# Designing a minibinder for the NS2B-NS3 protease

The target is the orthoflavivirus NS2B-NS3 protease, which cleaves the viral polyprotein. Its binding site combines an exposed strand, edged with acidic side chains, and neighboring loops and hydrophobic patches.

Target sequence: MGSSHHHHHHSSGLVPAGSHMGPGKSVDMYIERAGDITWEKDAEVTGNSPRLDVALDESGDFSLVEEDGPPMREIILGGGGSGGGGSGALWDVPAPKEVKKGETTDGVYRVMTRRLLGSTQVGVGVMQEGVFHTMWHVTKGAALRSGEGRLDPYWGDVKQDLVSYCGPWKLDAAWDGLSEVQLLAVPPGERARNIQTLPGIFKTKDGDIGAVALDYPAGTSGSPILDKCGRVIGLYGNGVVIKNGSYVSAITQGKREEETPVECFEPSMLKKK

Starting binder, 67 residues: MMKLSKLRVAQLRYLLDTGQLRQKLRPPDRFSSGTPTSPADRAAIKARGRAKIRVFLDAAEAEQAKQ

Computed backbone of the complex, before any changes:
């Protein structure tokens, strides 16, 4: 599914004439590997974290200062975290019965689509344990091509802005609330690189979340955020513009469930190193 | 007492302990009487603020540990 021609829910209950014919639609999005997911020693450090400030009166009594920003730009569906058990859609009916050939090496991948002239990067995602993880708004649940293989969505939740392909969510590390993290940024047209930052706390209606004040083009959404052990603690790209004009992205992590085998890939076909 | 999540408490503790917590005086340059504050007055207010924040964090962390 290309980018924004998708006002795309025509009247529900009607299939647009000719637009979705035949078994499965033509897959116009594909992934290509951009590198390993590792913590970079001596990565570039930025100090543009979201702020948690206090206001003091002359006695030293304090209150928290909430950041207000200029008018927020429309960029991302926010995950309010209200997706307890049962949230999200499952695509396991009908699940693919055979795994198609495709690249499954763990790592970070660009999500590409053909638009106008040539290919355009629309996002980023993480392959881990045979499952491809990205943000919902990158693919909107459309199938993906990986080489000659096909990846079908397995689970997705628009409220969390997450989707996984070929299996349930596998990423389960979390920010410890204290340490610096690295965004492994994969911007369109640029090589992947690690940017180290200290996350801040951003208040939402559903509670406080960890967030990074790092501003990259929209096609960077889905890039992994790492702890110092190289574990993916969440994905980048679900954020808002705050009062001072800075873009702030939540550290958006899904919930790893107890194992259901990855049915899109047989274990013997996974290329792990 | 102000009610903060575990994450907020942890973040506030970290910023305080590393000296990265920004403290904004209100009013920024005067006592409530209208008398201007000196740099020494502002430093003293900030020191009192840090002490009160530490007391708050100690209590909040203790309460959260019981949960």
């Amino acid at each position: 599914m290309g980018s924004s021609h998708h006002h795309h829910h025509h009247s529900s209950g009607l299939v647009p004439a000719g637009s979705h014919m035949g078994p499965g639609k033509s897959v116009d999005m594909y992934i290509e590997r951009a590198g390993d997911i590792t913590w970079e020693k001596d990565a570039e450090v930025t100090g543009n974290s979201p702020r948690l400030d206090v206001a003091l009166d002359e006695s030293g009594d304090f209150s928290l200062v909430e950041e207000d920003g200029p008018p927020m730009r429309e960029i991302i569906l926010g995950g309010g975290g209200s997706g307890g058990g049962g949230s999200g859609a499952l695509w396991d009916v009908p699940a693919p019965k055979e795994v198609k050939k495709g690249e499954t090496t763990d790592g970070v991948y660009r999500v590409m689509t053909r638009r106008l002239l040539g290919s355009t990067q629309v996002g980023v995602g993480v392959m881990q344990e045979g499952v491809f993880h990205t943000m919902w708004h990158v693919t909107k649940g459309a199938a993906l091509r990986s080489g000659e293989g096909r990846l079908d969505p397995y689970w997705g939740d628009v409220k969390q802005d997450l989707v996984s392909y070929c299996g349930p969510w596998k990423l389960d590390a979390a920010w410890d609330g204290l340490s610096e993290v690295q965004l492994l940024a994969v911007p369109p047209g640029e090589r992947a690189r690690n940017i180290q930052t200290l996350p801040g706390i951003f208040k939402t209606k559903d509670g406080d979340i960890g967030a990074v004040a790092l501003d990259y083009p929209a096609g960077t959404s889905g890039s992994p955020i790492l702890d110092k052990c190289g574990r993916v603690i969440g994905l980048y790209g679900n954020g808002v513009v705050i009062k001072n004009g800075s873009y702030v992205s939540a550290i958006t992590q899904g919930k790893r469930e107890e194992e259901t085998p990855v049915e899109c890939f047989e274990p013997s076909m996974l290329k792990k190193k | 007492m102000m009610k903060l999540s575990k994450l907020r408490v942890a973040q506030l503790r970290y910023l305080l302990d590393t000296g990265q917590l920004r403290q904004k005086l209100r009013p920024p340059d005067r006592f409530s009487s209208g008398t201007p504050t000196s740099p020494a007055d502002r430093a003293a207010i900030k020191a009192r603020g840090r002490a009160k924040i530490r007391v708050f964090l100690d209590a909040a962390e203790a309460e959260q540990a019981k949960q």

All structures here are computed, so read every effect on binding as a prediction rather than a measurement. Each step makes substitutions in the incumbent, the best design so far, and is compared with it.

## Step 1: L15P

Binder L15, in helix 1, only grazes target L52. What does proline do here?

L15P is predicted to impair binding, and no reliable pose emerges. Proline lacks a backbone NH and may disrupt the helix.

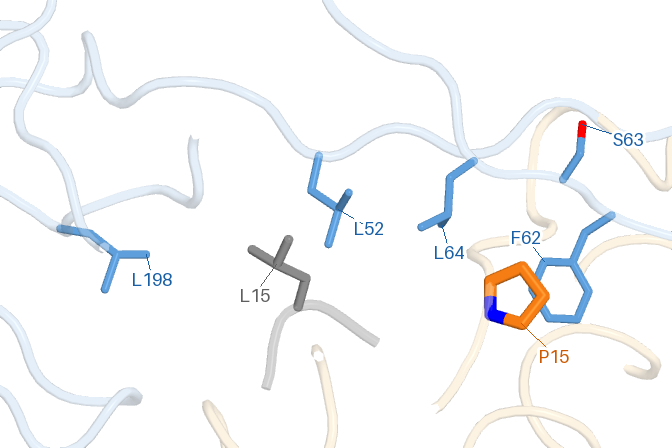
L15P overlaid on the earlier pose near target L52 and L64, with the old side chain gray, the new one orange and target residues blue. Each close-up shows one of several predicted models, with close polar atoms joined by dashes; only those that persist from model to model count as bonds in the text.

## Step 2: R26Q+K52E

Binder R26, in a loop, packs on target A55 and pairs backbones with L56. Binder K52, in helix 3, contacts target S59 and G60 and forms a salt bridge with D61. What follows when both positive charges go?

The variant is predicted to bind worse, with its placement uncertain. Glutamate could repel D61, though either substitution may be responsible.

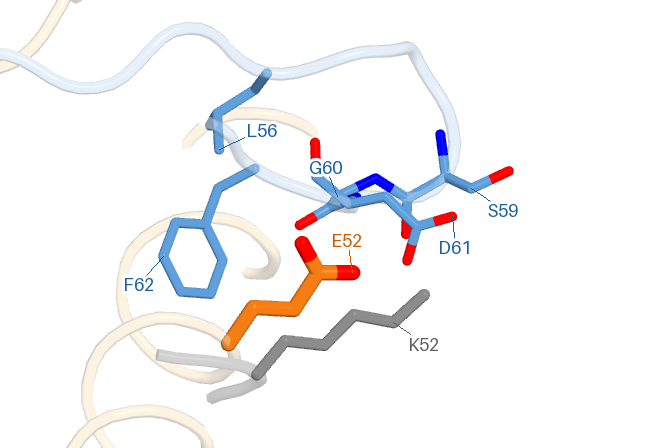
K52E overlaid on the earlier pose near target S59, G60 and D61.

## Step 3: S32Y+F56V

Binder loop residue S32 hydrogen-bonds to target E58, while F56 in helix 3 rests against target F62. How does moving the aromatic bulk play out?

Binding is predicted to worsen, and the pose is unresolved. Tyrosine may be too large for serine's hydrogen bonds, or valine too short to cover F62.

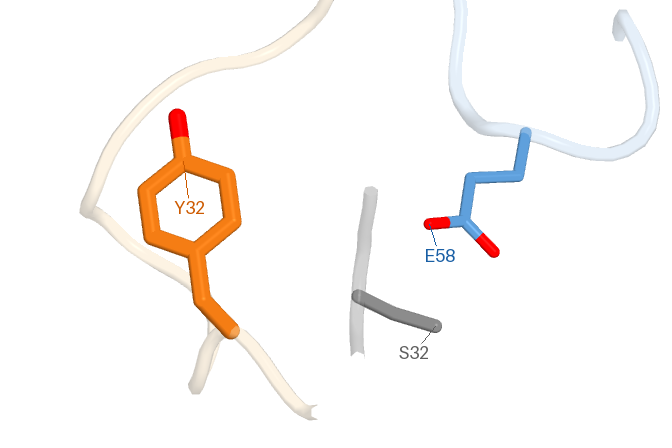
S32Y beside target E58.

## Step 4: K46Y

Binder K46, in helix 3, makes only slight contact with target L56. How does an aromatic ring fare?

It is predicted to impair binding and yields no dependable pose. Such a marginal original contact does not explain why.

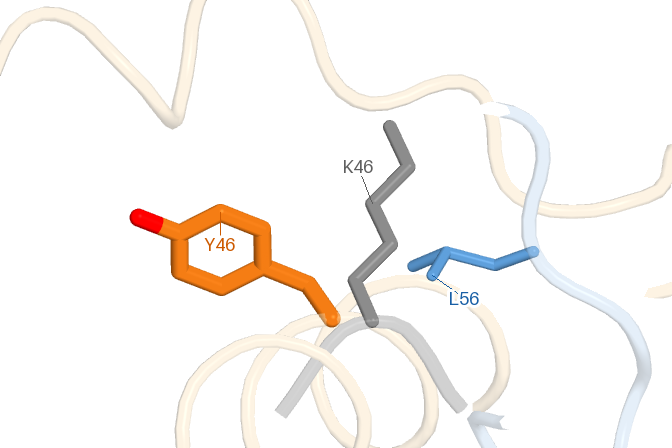
K46Y beside target L56.

## Step 5: R8F

Binder R8, in helix 1, forms salt bridges with target E66 and D208 and packs on I201. What happens with phenylalanine?

R8F is predicted to bind worse, without a trustworthy pose. The ring cannot pair with acidic groups, a plausible cause.

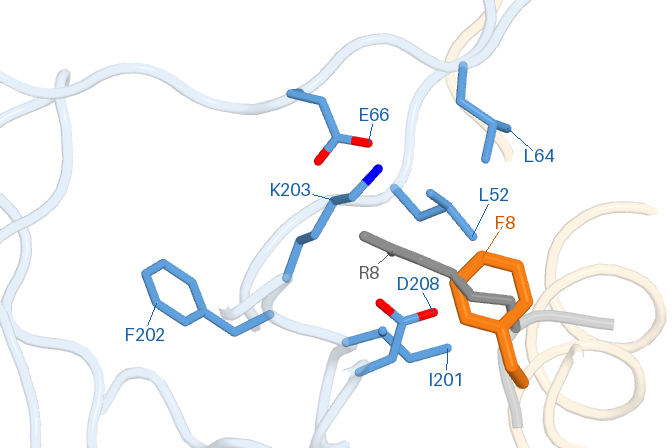
R8F overlaid on the earlier pose near target E66, I201 and D208.

## Step 6: K24Y+A43D

Binder K24, in helix 2, forms a salt bridge with target D53 and backbone hydrogen bonds with V54 and L56. Binder A43, in helix 3, has no lasting target contact. What do these substitutions do?

Together they are predicted to improve binding, and the variant becomes the incumbent. Y24 keeps the V54 backbone bond and packs on target N48, L52 and L198, while D43 stays off the interface. Burying the ring against leucines probably helps, although this step cannot separate the substitutions.

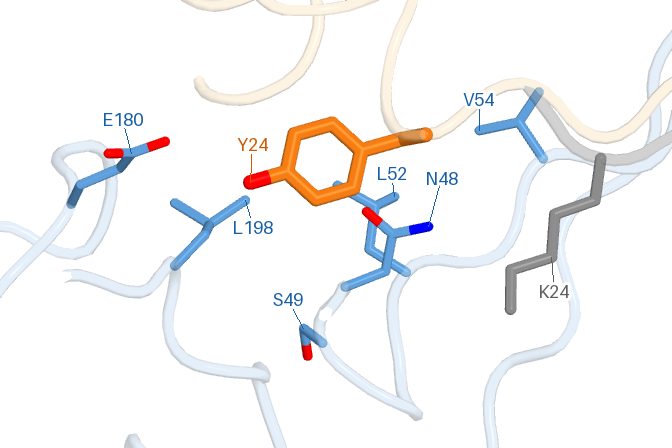
K24Y near target N48, L52 and L198, with the old binder overlaid on the new pose.

## Step 7: Q20H+R48E

Binder Q20, in helix 2, just brushes target E180, and R48 in helix 3 hydrogen-bonds to the backbone of target E58. How does this pair compare?

The design is predicted to bind far better, so both substitutions carry forward. H20 packs on target V45 and E180 and hydrogen-bonds to E180, while E48 lies against G60. Binder Y14 also gains packing and a hydrogen bond at E180, suggesting that the interface consolidates around this glutamate.

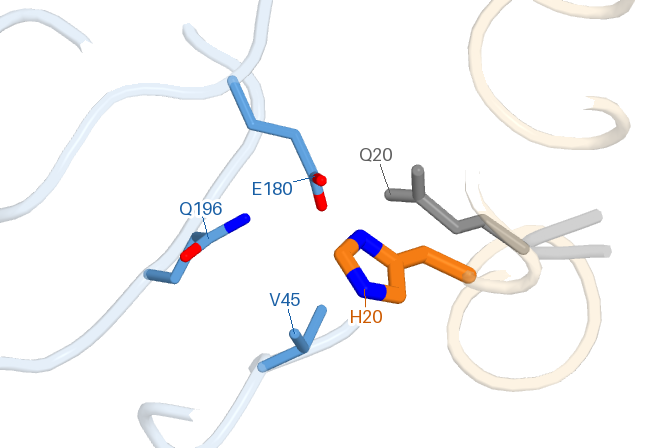
Q20H beside target V45, E180 and Q196.

## Step 8: Y14M+H20F

Binder Y14, in helix 1, packs on target S179 and E180 and hydrogen-bonds to the E180 backbone. Binder H20 bonds to E180 too. What do nonpolar replacements bring?

They are predicted to impair binding severely, leaving no credible pose. Neither side chain can donate a hydrogen bond, which may deprive E180 of partners.

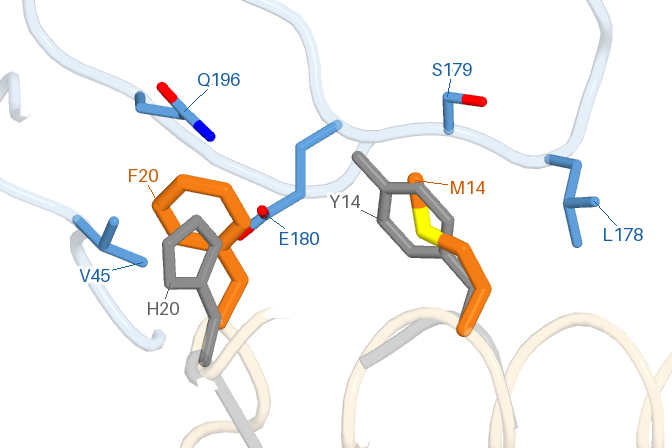
Y14M+H20F overlaid on the earlier pose near target V45, S179 and E180.

## Step 9: Y24M

In the incumbent, binder Y24 packs among target V45, G47, S49, L52, E180 and L198, hydrogen-bonding to E180 and the L198 backbone. How does methionine serve?

Y24M is predicted to bind much worse, and its pose is in doubt. A flexible chain presumably replaces neither the flat ring nor its hydroxyl.

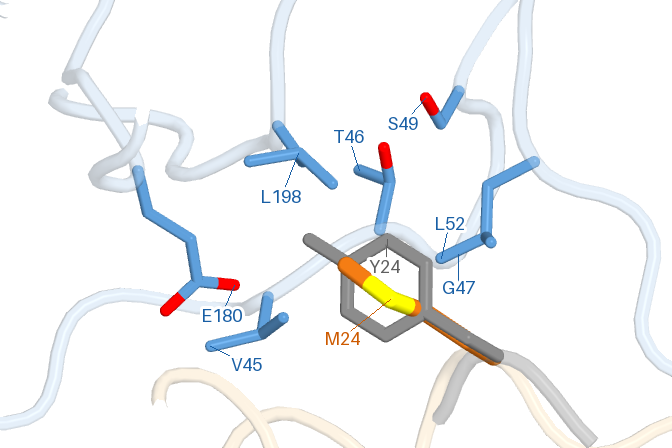
Y24M overlaid on the earlier pose near target L52, E180 and L198.

## Step 10: Y14F+F56I

Binder Y14 contacts target S179 and E180, and binder F56 packs on target F62. What comes of removing one's hydroxyl and the other's ring?

Binding is predicted to be far worse. I56 still meets F62. F14 shifts to pack on target V45, T46, G47, E180, T197 and L198, but loses the E180 backbone hydrogen bond. That bond may matter more than broad packing, though F56I could share the blame.

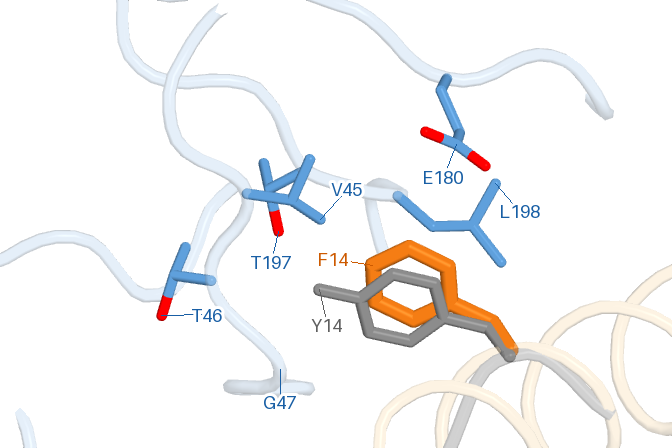
Y14F near target V45, E180 and L198, with the old binder overlaid on the new pose.

## Step 11: H20Q

Binder H20 packs on target V45 and E180 and hydrogen-bonds to the latter. What if glutamine returns while binder E48 stays?

The reversal is predicted to impair binding sharply. Q20 hardly reaches E180, and binder Y14 loses its hold there too. This isolates histidine's contribution: its rigid, polar ring seems to supply packing and hydrogen bonding together.

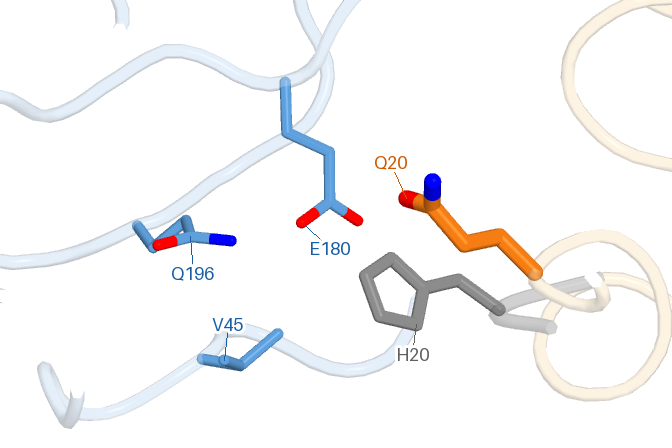
H20Q beside target V45, E180 and Q196.

## Step 12: L7F

Binder L7, in helix 1, now only skims target G177, L178 and I201. What does a larger side chain do?

L7F is predicted to improve binding and joins the incumbent. F7 packs on L178 and I201, probably filling hydrophobic space that leucine leaves open. Binder Q11 gains contact with target L198, while binder R8 loses its E66 salt bridge.

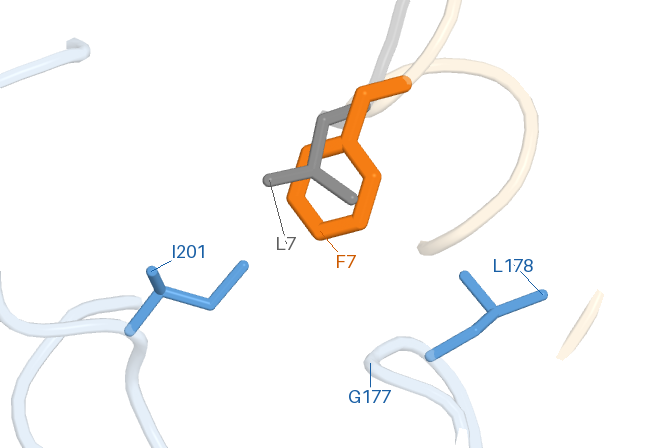
L7F beside target G177, L178 and I201.

## Step 13: F7D

Binder F7 sits against target L178 and I201. How does aspartate behave there?

The variant is predicted to bind far worse. D7 touches I201 but loses L178 and approaches the like-charged target D208. Binder Y24 also loses packing on L52 and E180. Repulsion and poorer hydrophobic cover are likely causes.

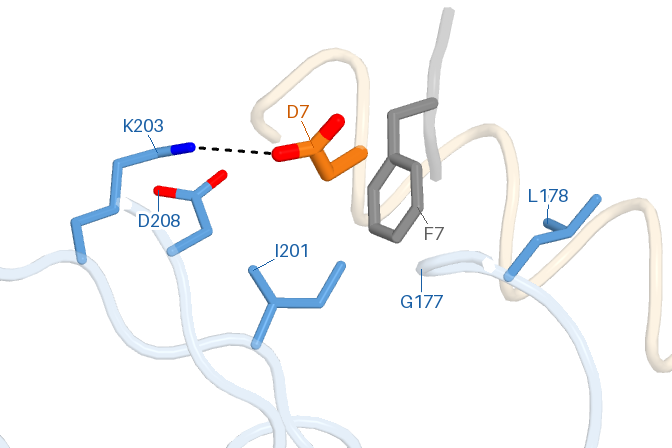
F7D near target L178, I201 and D208.

## Step 14: L15Y+Y24G

Binder L15 now packs on target E180, while binder Y24 nestles between the target's V45 loop, E180 and L198. What if tyrosine moves to position 15?

The pair is predicted to impair binding greatly, and no pose is secure. Glycine probably leaves a cavity, but the effect of Y15 alone is unknown.

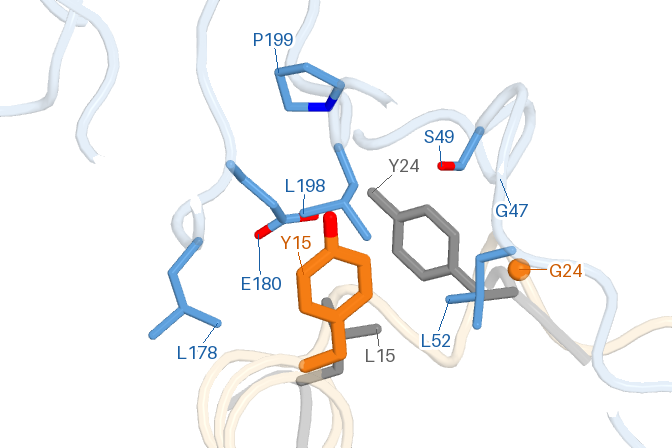
L15Y+Y24G overlaid on the earlier pose near target L52, E180 and L198.

## Step 15: Q11N+L15M

Binder Q11, in helix 1, packs on target L178 and L198, and binder L15 on E180. What do two conservative substitutions change?

This design is predicted to bind much worse, with no convincing pose. Asparagine may fall short of the leucines, or methionine may fit poorly.

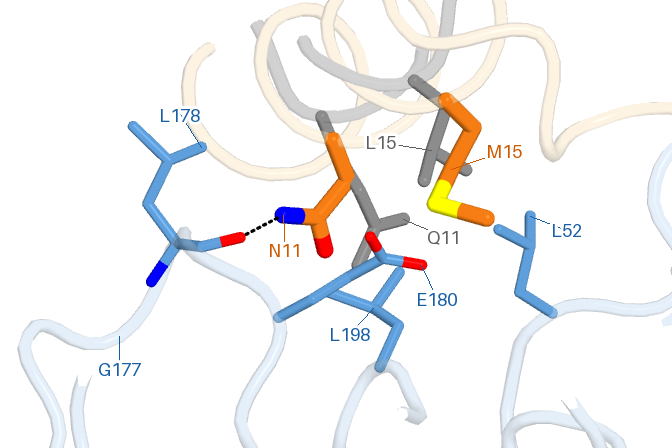
Q11N+L15M near target L178, E180 and L198.

## Step 16: Y24F

Besides packing, binder Y24 hydrogen-bonds to target E180 and the backbones of T46 and L198. What happens without its hydroxyl?

Y24F is predicted to impair binding heavily. F24 still packs on target G47, S49, L52 and L198 and bonds backbone to backbone with V54, but loses those tyrosine hydrogen bonds and the V45 and E180 packing. The hydroxyl appears to anchor the ring, consistent with the methionine and glycine results.

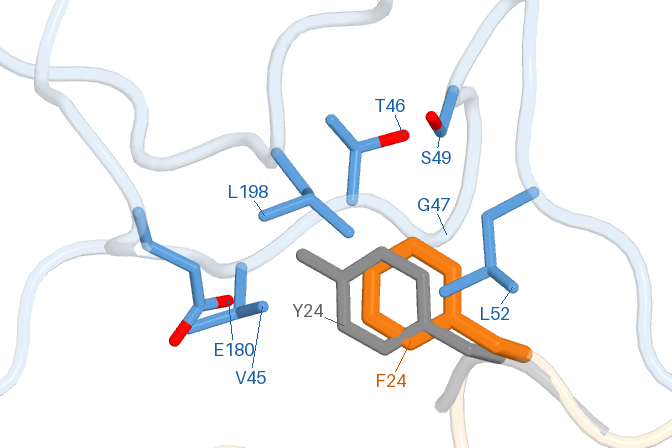
Y24F near target T46, E180 and L198.

## The resulting design

The overall best is the step 12 design, carrying L7F+Q20H+K24Y+A43D+R48E. It is predicted to bind far better than the start, with a confidently modeled interface.

Final binder: MMKLSKFRVAQLRYLLDTGHLRQYLRPPDRFSSGTPTSPADRDAIKAEGRAKIRVFLDAAEAEQAKQ

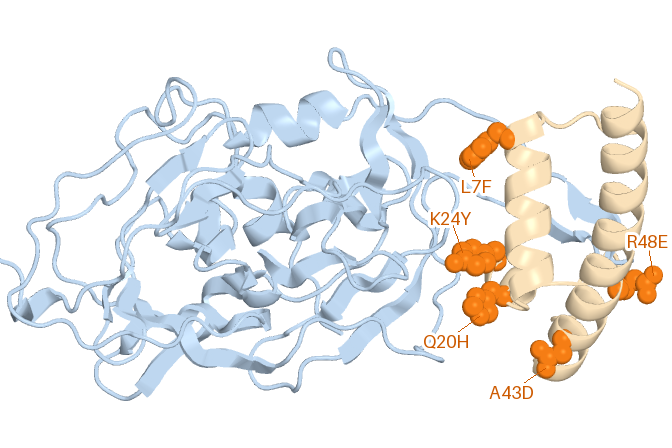
The final complex, with the target pale blue, the binder pale orange and side chains that differ from the start as orange spheres.

## What this target wants

The predictions favor polar rings around target E180: tyrosine at binder position 24, histidine at 20 and, less certainly, tyrosine at 14. At position 7 they favor a large hydrophobic side chain against target L178 and I201. D43 and E48 are never tested alone, so their value is unknown.

Supporting contacts come from binder R8 on target L52 and L64, Q11 on L178 and L198, and L15 on E180. Along the strand, binder R26 pairs backbones with target V54 and L56, S32 bonds to E58, K52 pairs its charge with D61, and F56 covers F62. Evidence for these positions comes mostly from paired substitutions.

The predictions argue against proline at binder position 15, phenylalanine at 8, tyrosine at 46, an acid at 7 near target D208, and replacements that strip hydrogen-bond donors from around E180.